Designing a minibinder against an SGNH hydrolase domain

The target is an SGNH hydrolase domain-containing protein from Enterobacter asburiae, possibly one domain of the full protein. Its binding site centers on an exposed strand, K22 to I26, flanked by a helix carrying T10, R13 and I14 and another carrying V122, L129 and L130.

Target sequence: MIYSTKPLDTINRIKRVSPESKIIVIGPVPQWKQNLVAVMLKYWDEFHTYPPKYMDFELDKSMFAWDEALKSGLEPHGVKYISALNEMCNEQGCITRVGDGVKDLSAADWGHLTPASSAYLVDKIKGQLLN

Starting binder, 87 residues: MKKKNIKIVIVILVADDGNASEDLAEVVAELLAKKKPAIIIPQHNDDSKTKVIGSTDNTLIIKINSFDDDGFIDIIKDFIDSLSKKQ

Folding the sequences together gives this model.
């Protein structure tokens, strides 16, 4: 139960061994039910149009509940929680690409960010990271 | 004269099956420490749920898939001890 009392116990143990450290937690990134390329091809085959930039088609929506549980469990206890989903997703779903080439897809597989989307995410959260 | 007030940053990347991107960790480390992370020699612990991705001279980046295992506490302690030895 990752959103029970376990996060508090863990944070307290970290603070005991390193009381001076800044602790930053970056939450899960979007995950798809299969490789993103395959999801996008399936979308095209099913809907006969190019996939939108943001979509929820074959998105693993359990990540949103996990993100909320982590945020609510960690922020009250002095941890800076940064939601990747908040930066990469909107009402239509999660970002599928940060540019026009295959190297600009948001994920290289079902859940690992590409170099391009990693740079995109860090650019979006840099204020939170540096603050 | 006053010297260094280096802030130590521990960055925890949450991922459900060990798929945290090394590319994400590299960009984070470059932002926070202005250098590419170095590979940390793995410390023996209960490491089934924690993987060290890398470190710089003031930042440790680790990946976990659950907060219910505290085996990474020793990894953090070793990192802190290594900084006090020398840089």
């Amino acid at each position: 139960m990752i959103y029970s009392t376990k996060p508090l116990d863990t944070i307290n143990r970290i603070k005991r061994v390193s009381p001076e450290s800044k602790i930053i937690v970056i939450g899960p990134v979007p995950q798809w039910k299969q490789n993103l390329v395959a999801v996008m091809l399936k979308y095209w085959d099913e809907f006969h149009t190019y996939p939108p930039k943001y979509m929820d088609f074959e998105l693993d929506k359990s990540m949103f509940a996990w993100d909320e549980a982590l945020k609510s469990g960690l922020e009250p206890h002095g941890v800076k929680y940064i939601s990747a989903l908040n930066e990469m997703c909107n009402e239509q779903g999660c970002i599928t690409r940060v540019g026009d080439g295959v190297k600009d897809l948001s994920a290289a597989d079902w859940g690992h960010l590409t170099p391009a989307s990693s740079a995109y995410l860090v650019d979006k959260i840099k204020g939170q990271l540096l603050n | 004269m006053k010297k260094k007030n280096i802030k130590i940053v521990i960055v925890i990347l949450v991922a459900d099956d060990g798929n945290a991107s090394e590319d994400l960790a590299e960009v984070v480390a470059e932002l926070l420490a202005k250098k590419k992370p170095a590979i940390i020699i793995p410390q023996h612990n209960d490491d089934s749920k924690t993987k060290v991705i890398g470190s710089t001279d003031n930042t440790l980046i680790i990946k976990i898939n659950s907060f219910d295992d505290d085996g990474f506490i020793d990894i953090i302690k070793d990192f802190i001890d290594s900084l006090s030895k020398k840089q």

All structures here are computed, and each verdict on binding is a prediction rather than a measurement.

The binder's first strand pairs with the target strand through backbone hydrogen bonds, and its two helices lie against the flanking target helices. Each variant is made from, and compared with, the best design so far, called the parent. Substituted residues always belong to the binder.

1. The first variant is I10→K/S21→D/F67→S/I80→M. On the pairing strand, I10 hydrogen-bonds to target K22 and I24. Among the loop residues, S21 grazes target H112, while F67 contacts target P7, T10, V25, L70 and L74. I80, in the second helix, meets target S18. The combination is predicted to weaken binding greatly, and no reliable complex emerges. Charging the strand and removing an aromatic ring are both plausible causes.

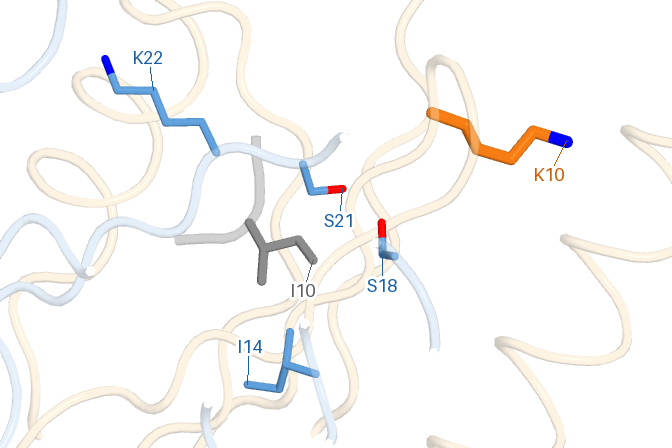
I10→K overlaid on the parent's pose near target I14, S21 and K22, with the old side chain gray, the new one orange and target residues blue. Each close-up shows one of several predicted models, with close polar atoms joined by dashes; a bond that most other predictions lack is treated as absent in the text.

2. D69→I/D70→E alters the second helix, where D69 has no lasting contact and D70 forms a salt bridge with target R13. The pair is predicted to strengthen binding and becomes the parent. I69 now rests against target R13, while E70 loses the bridge. Arginine has a hydrocarbon stem beneath its charged tip, and covering it may be worth more than the exposed ion pair.

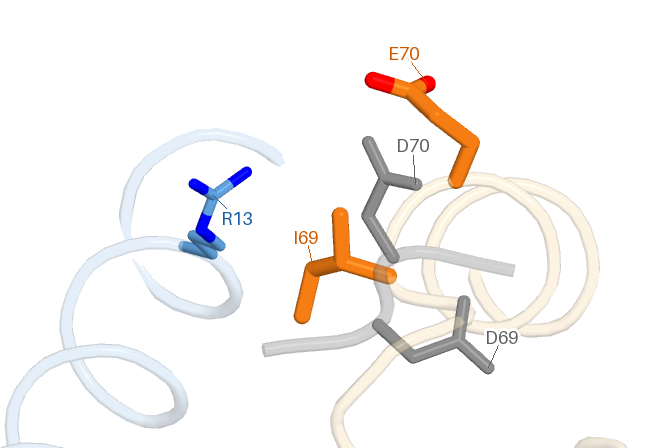
D69→I/D70→E beside target R13, with the old binder overlaid on the new pose.

3. D23→S/L24→F changes the first helix. D23 touches target P115, and L24 lies against target L113, S118 and L121. Predicted binding weakens sharply. S23 keeps its contact and F24 additionally reaches target I26 and V122, so the contacts do not explain the loss. The ring may be too bulky here.

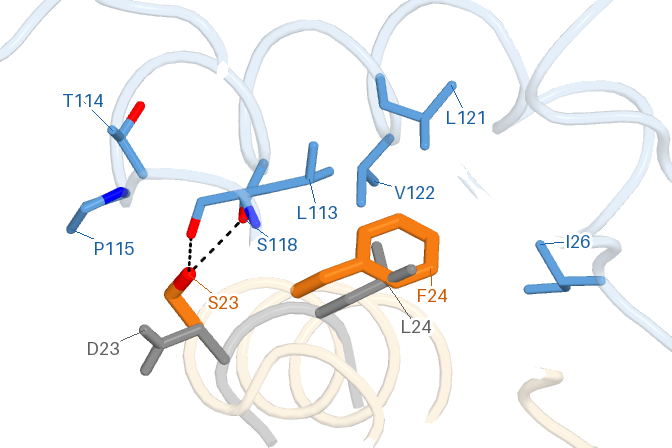
D23→S/L24→F among target I26, P115, S118, L121 and V122.

4. In D16→E/P37→Y/I73→E/D74→K, loop residue D16 starts against target Q31, M63 and W66, near the like charge of target D60. I73 touches target R13 and V17, while P37 and D74 make no regular contact. This variant is predicted to strengthen binding, and all four substitutions carry forward. E16 trades target Q31 for M1, and E73 forms a salt bridge with target R16. Y37 and K74 stay off the interface. The longer reach of E16 or the new bridge may help, but neither is tested alone.

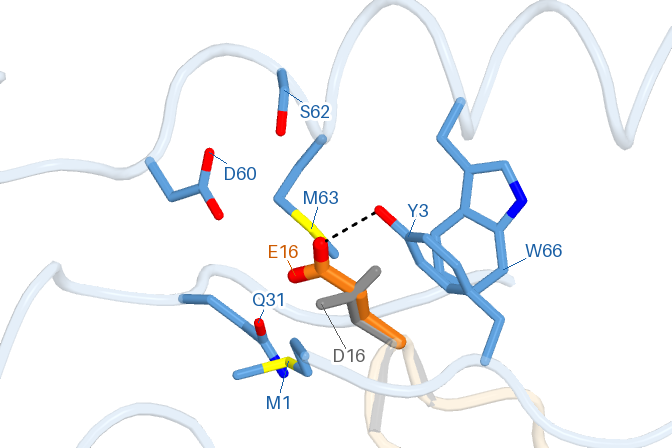
D16→E near target M1, Q31, D60, M63 and W66.

5. I10→K/A20→K adds two lysines. Strand residue I10 sits against target I14 and S21, and loop residue A20 only brushes target H112. The prediction is much weaker binding, with no dependable pose. Lysine at position 10 has now accompanied this outcome twice, suggesting that the position suits a nonpolar side chain.

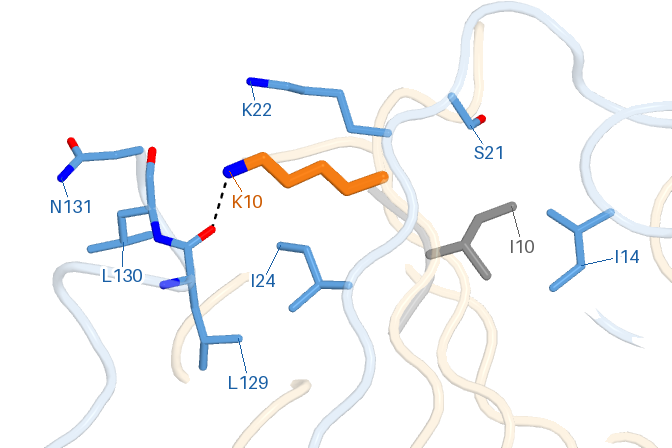
I10→K near target I14, S21, K22 and I24.

6. K4→S/D23→E replaces a loop lysine that does not engage the target and the helix aspartate touching target P115. Binding is predicted to stay about the same, and the parent is kept. S4 remains free, and E23 only skims target P115 and its neighbors. The original contact there probably contributes little.

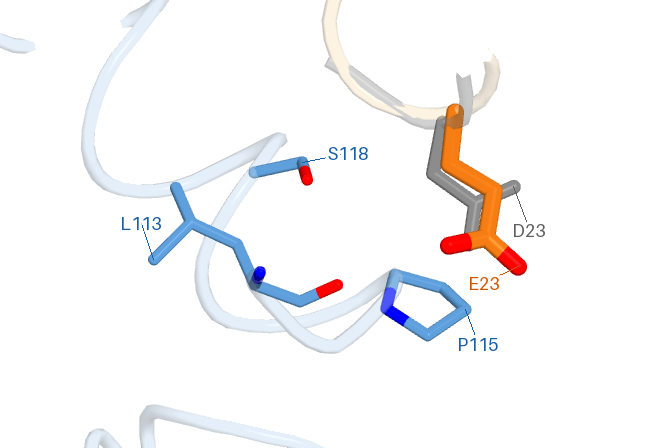
D23→E beside target L113, P115 and S118.

7. V14→F/V28→I enlarges two nonpolar residues. V14, just past the pairing strand, touches target W66 and hydrogen-bonds to the backbone of target I26. V28, in the first helix, lightly meets target L129. Together they are predicted to weaken binding. F14 keeps the hydrogen bond but leaves target W66 for P7, V25 and L70, while I28 settles against target L129. The ring may not fit where valine does.

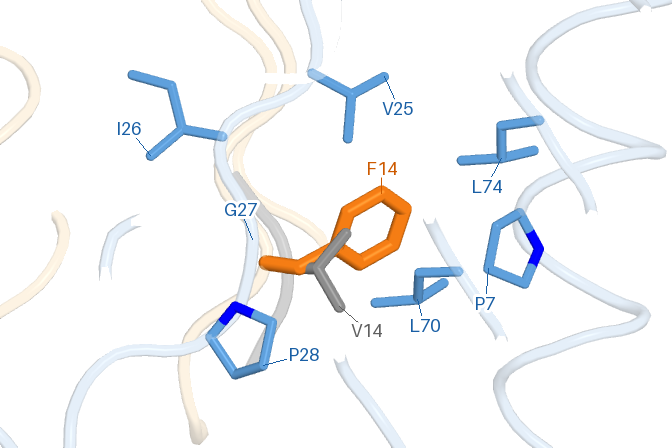
V14→F among target P7, V25, I26 and L70.

8. L13→K/D23→F changes a strand leucine lying on target I26 and the aspartate beside target P115. A large weakening of binding is predicted, and the complex cannot be modelled with confidence. Burying lysine against isoleucine would be costly, though F23 may share the blame.

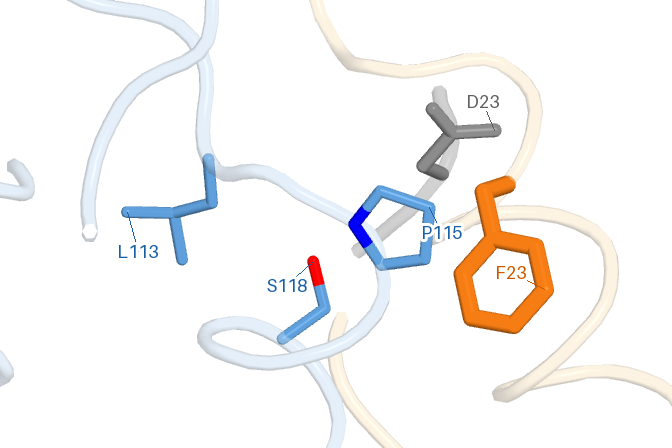
D23→F beside target L113, P115 and S118.

9. Next comes I12→M/I80→V. Strand residue I12 touches target V25 and hydrogen-bonds to target I24 and I26, while I80 meets target S18. Predicted binding is essentially unchanged, so neither substitution is kept. M12 preserves the backbone bonds and extends to target P7, T10, I11 and I14, as V80 draws back from target S18. The effects may cancel, or both may be small.

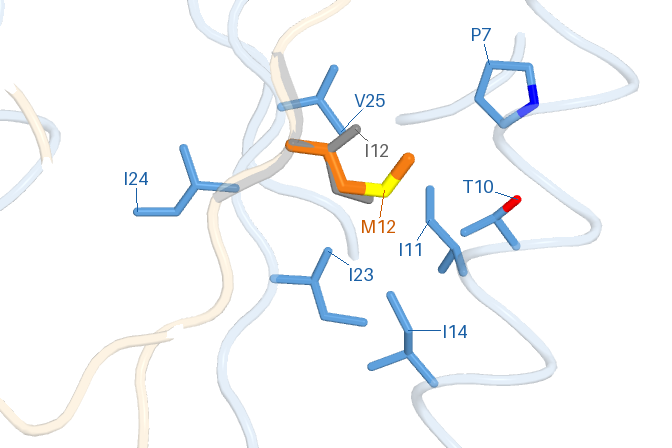
I12→M facing target P7, T10, I11 and I14.

10. I8→T/S66→L affects the start of the strand, where I8 touches target S21 and bonds to the backbone of target K22, and a loop serine with no stable contact. This pair is also predicted to leave binding much as it is. T8 loses the side-chain contact but keeps the hydrogen bond, and L66 finds no partner. The backbone seems to do the work at position 8.

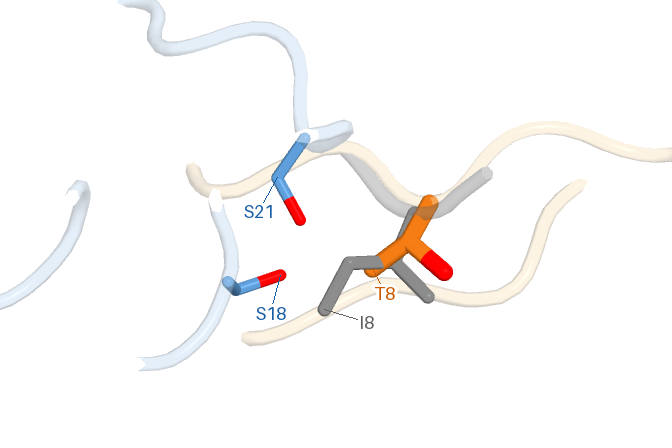
I8→T near target S18 and S21.

11. I12→F/E73→R replaces the strand isoleucine on target V25 and the glutamate bridging to target R16. The variant is predicted to strengthen binding and takes over as parent. F12 lies against target P7, T10, I11 and I14 with its backbone bonds intact, and binder V14 gains target P7, G27 and P28. R73 still touches target V17, and the lost bridge appears dispensable. Methionine reaches the same residues in variant 9 without a gain, so the rigid ring may fill this space better, although R73 could also contribute.

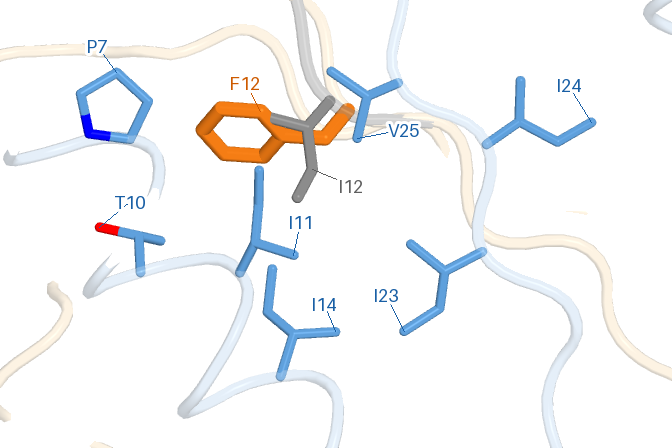
I12→F facing target P7, T10, I11 and I14.

12. V14→R/E16→K puts positive charges in the loop after the strand. V14 nestles among target P7, G27, P28 and W66, and E16 contacts target Q31, M63 and W66. Binding is predicted to weaken severely, with no credible pose. A long, charged arginine probably suits the snug, largely nonpolar site of V14 poorly.

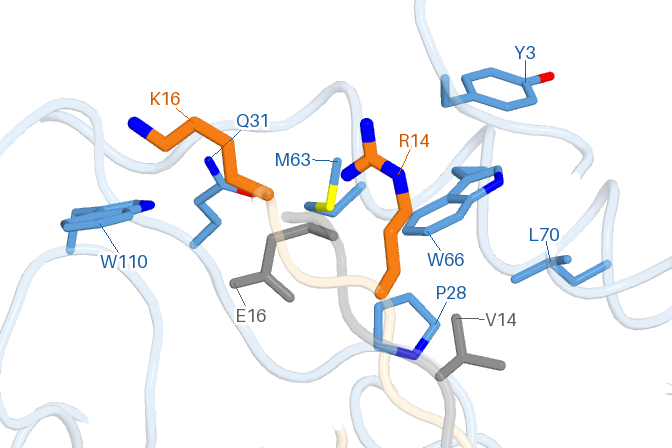
V14→R/E16→K overlaid on the parent's pose near target P28, Q31, M63 and W66.

13. E16→K/L31→V/I41→M/Q43→P changes the same glutamate and three other residues. L31, in the first helix, spans target V122, K126, L129 and L130. I41, on the second strand, touches target I14, and Q43 grazes target P7. The set is predicted to weaken binding. K16 gains a salt bridge with target D60, but V31 no longer reaches target K126 or L129. M41 keeps its contact, and P43 has none. Lost helix packing may outweigh the bridge. Since K16 permits a pose here, R14 looks the likelier problem in variant 12.

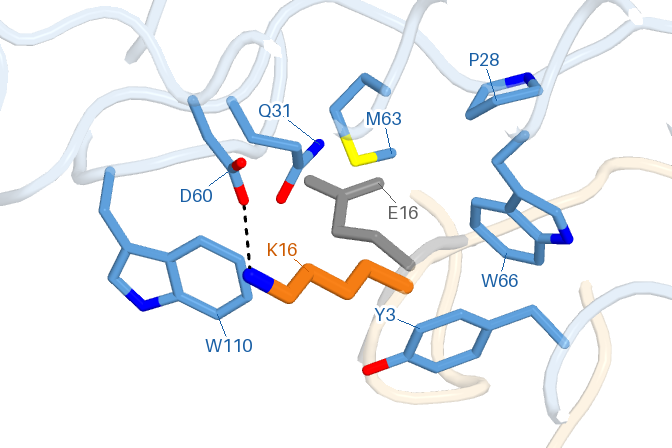
E16→K near target Q31, D60, M63 and W66.

14. I10→L/E16→D/L32→V/K35→Y alters I10 beside target I14 and S21, and E16 beside target M63 and W66. In the first helix, L32 touches target L129 and K35 brushes target L130. Predicted binding is far weaker, and no trustworthy complex forms. Leucine is nonpolar but lacks the beta branch that favors strands, so shape may matter at position 10. The three accompanying substitutions leave that uncertain.

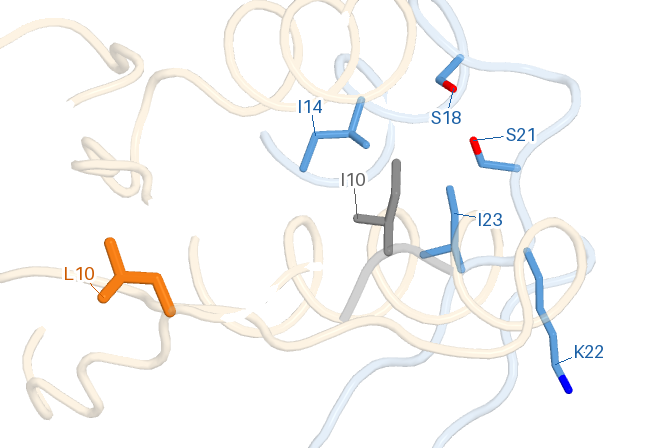
I10→L overlaid on the parent's pose near target I14, S21 and K22.

15. In I8→E/V28→I/L31→V/N45→W, the original I8 bonds to target K22, and L31 covers the target helix from V122 to L130. V28 and loop residue N45 only skim target L129 and K6, respectively. These changes are predicted to weaken binding greatly. E8 gains a hydrogen bond to target S21 and I28 reaches target L129, but W45 makes no lasting contact and V31 again loses target K126 and L129. The repeated loss suggests that position 31 needs leucine's length.

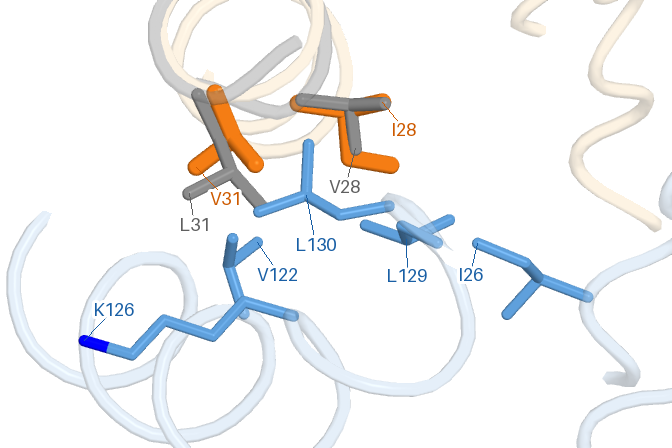
V28→I/L31→V facing target V122, K126, L129 and L130.

16. L13→F/F72→W enlarges the strand residue on target I26 and the second-helix residue on target I14 and V17. The model predicts much weaker binding. F13 still touches target I26, while W72 trades target V17 for R13. Binder V11, V14 and E16 each lose a contact, hinting that the added bulk disturbs the strand and its loop.

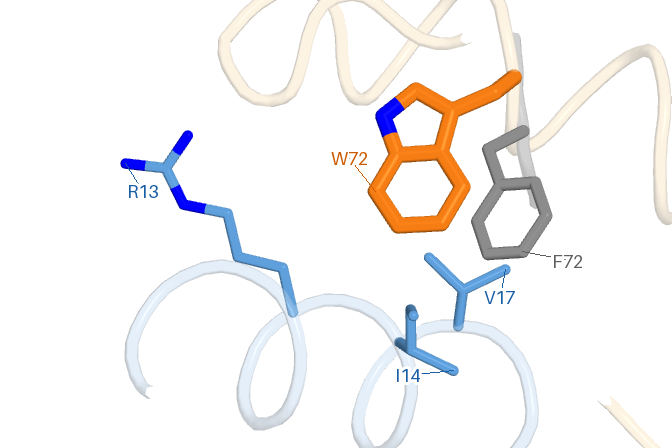
F72→W beside target R13, I14 and V17.

17. A15→L/E16→D/I41→V/F72→Y changes A15, which grazes target W66, and E16, which lies against target Q31, M63 and W66. It also changes I41 and F72, both on target I14. This variant is predicted to weaken binding. L15 only brushes target V29, and Y72 keeps the contacts of phenylalanine. The shorter D16 and V41 both lose hold of the target, which may explain the decline.

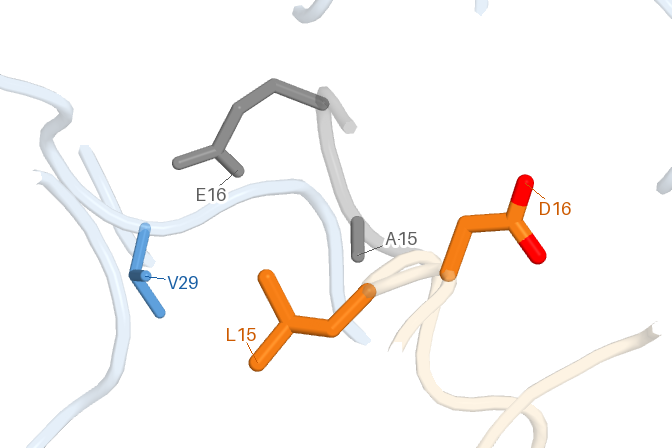
A15→L/E16→D near target V29, with the old binder overlaid on the new pose.

18. I69→M/F72→W acts on the second helix, where I69 touches target R13 and V17, and F72 touches target I14 and V17. Binding is predicted to weaken. Both new side chains meet target R13 but lose V17, and binder F12 and V14 slip from target P7. Together with variant 16, this suggests that tryptophan is too large at position 72.

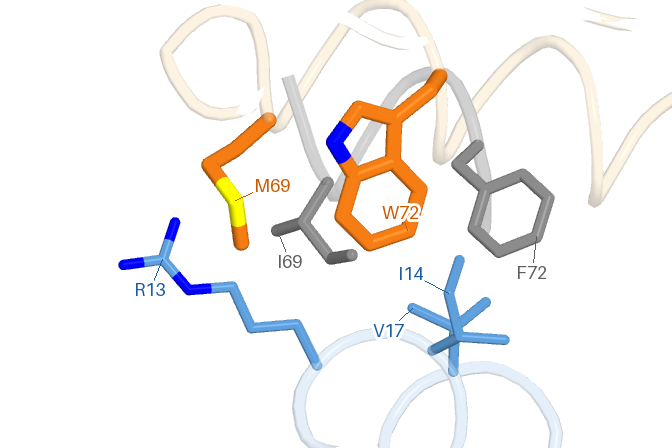
I69→M/F72→W beside target R13, I14 and V17.

The best design is variant 11, which differs from the start by I12→F/D16→E/P37→Y/D69→I/D70→E/I73→R/D74→K. Its interface is modelled with confidence, and it is predicted to bind much more strongly than the starting binder.

Final binder sequence: MKKKNIKIVIVFLVAEDGNASEDLAEVVAELLAKKKYAIIIPQHNDDSKTKVIGSTDNTLIIKINSFDIEGFRKIIKDFIDSLSKKQ

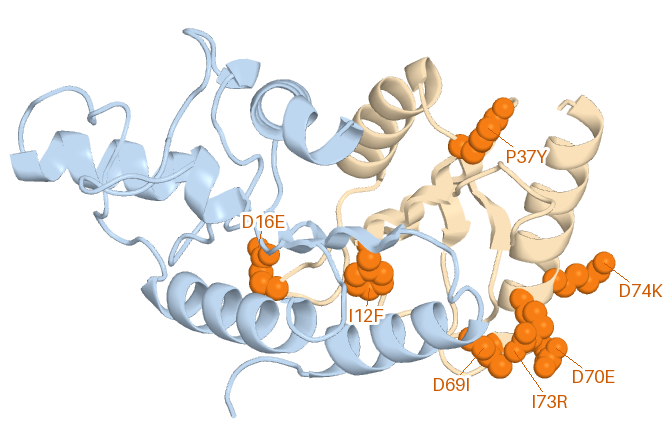
The final complex, with the target pale blue, the binder pale orange and side chains that differ from the start as orange spheres.

For this target, the predictions favor a binder strand whose backbone pairs with target K22, I24 and I26. Its side chains are best kept nonpolar, with isoleucine at 10, phenylalanine at 12 facing target P7 to I14, and leucine at 13 on target I26. In the following loop, they favor a compact valine at 14 and a glutamate at 16 that reaches target M63 and W66.

On the flanks, binder L24 and L31 cover the target helix from S118 to L130, while binder I41, I69 and F72 cover target R13, I14 and V17. Most substitutions are tested in groups, so these preferences remain inferences. The predictions argue against positive charge at binder positions 10, 13 and 14, rings at 13, 14 and 24, tryptophan at 72, and shorter side chains at 16, 31 and 41. They favor well-fitted nonpolar packing around the paired strand over added bulk or extra salt bridges.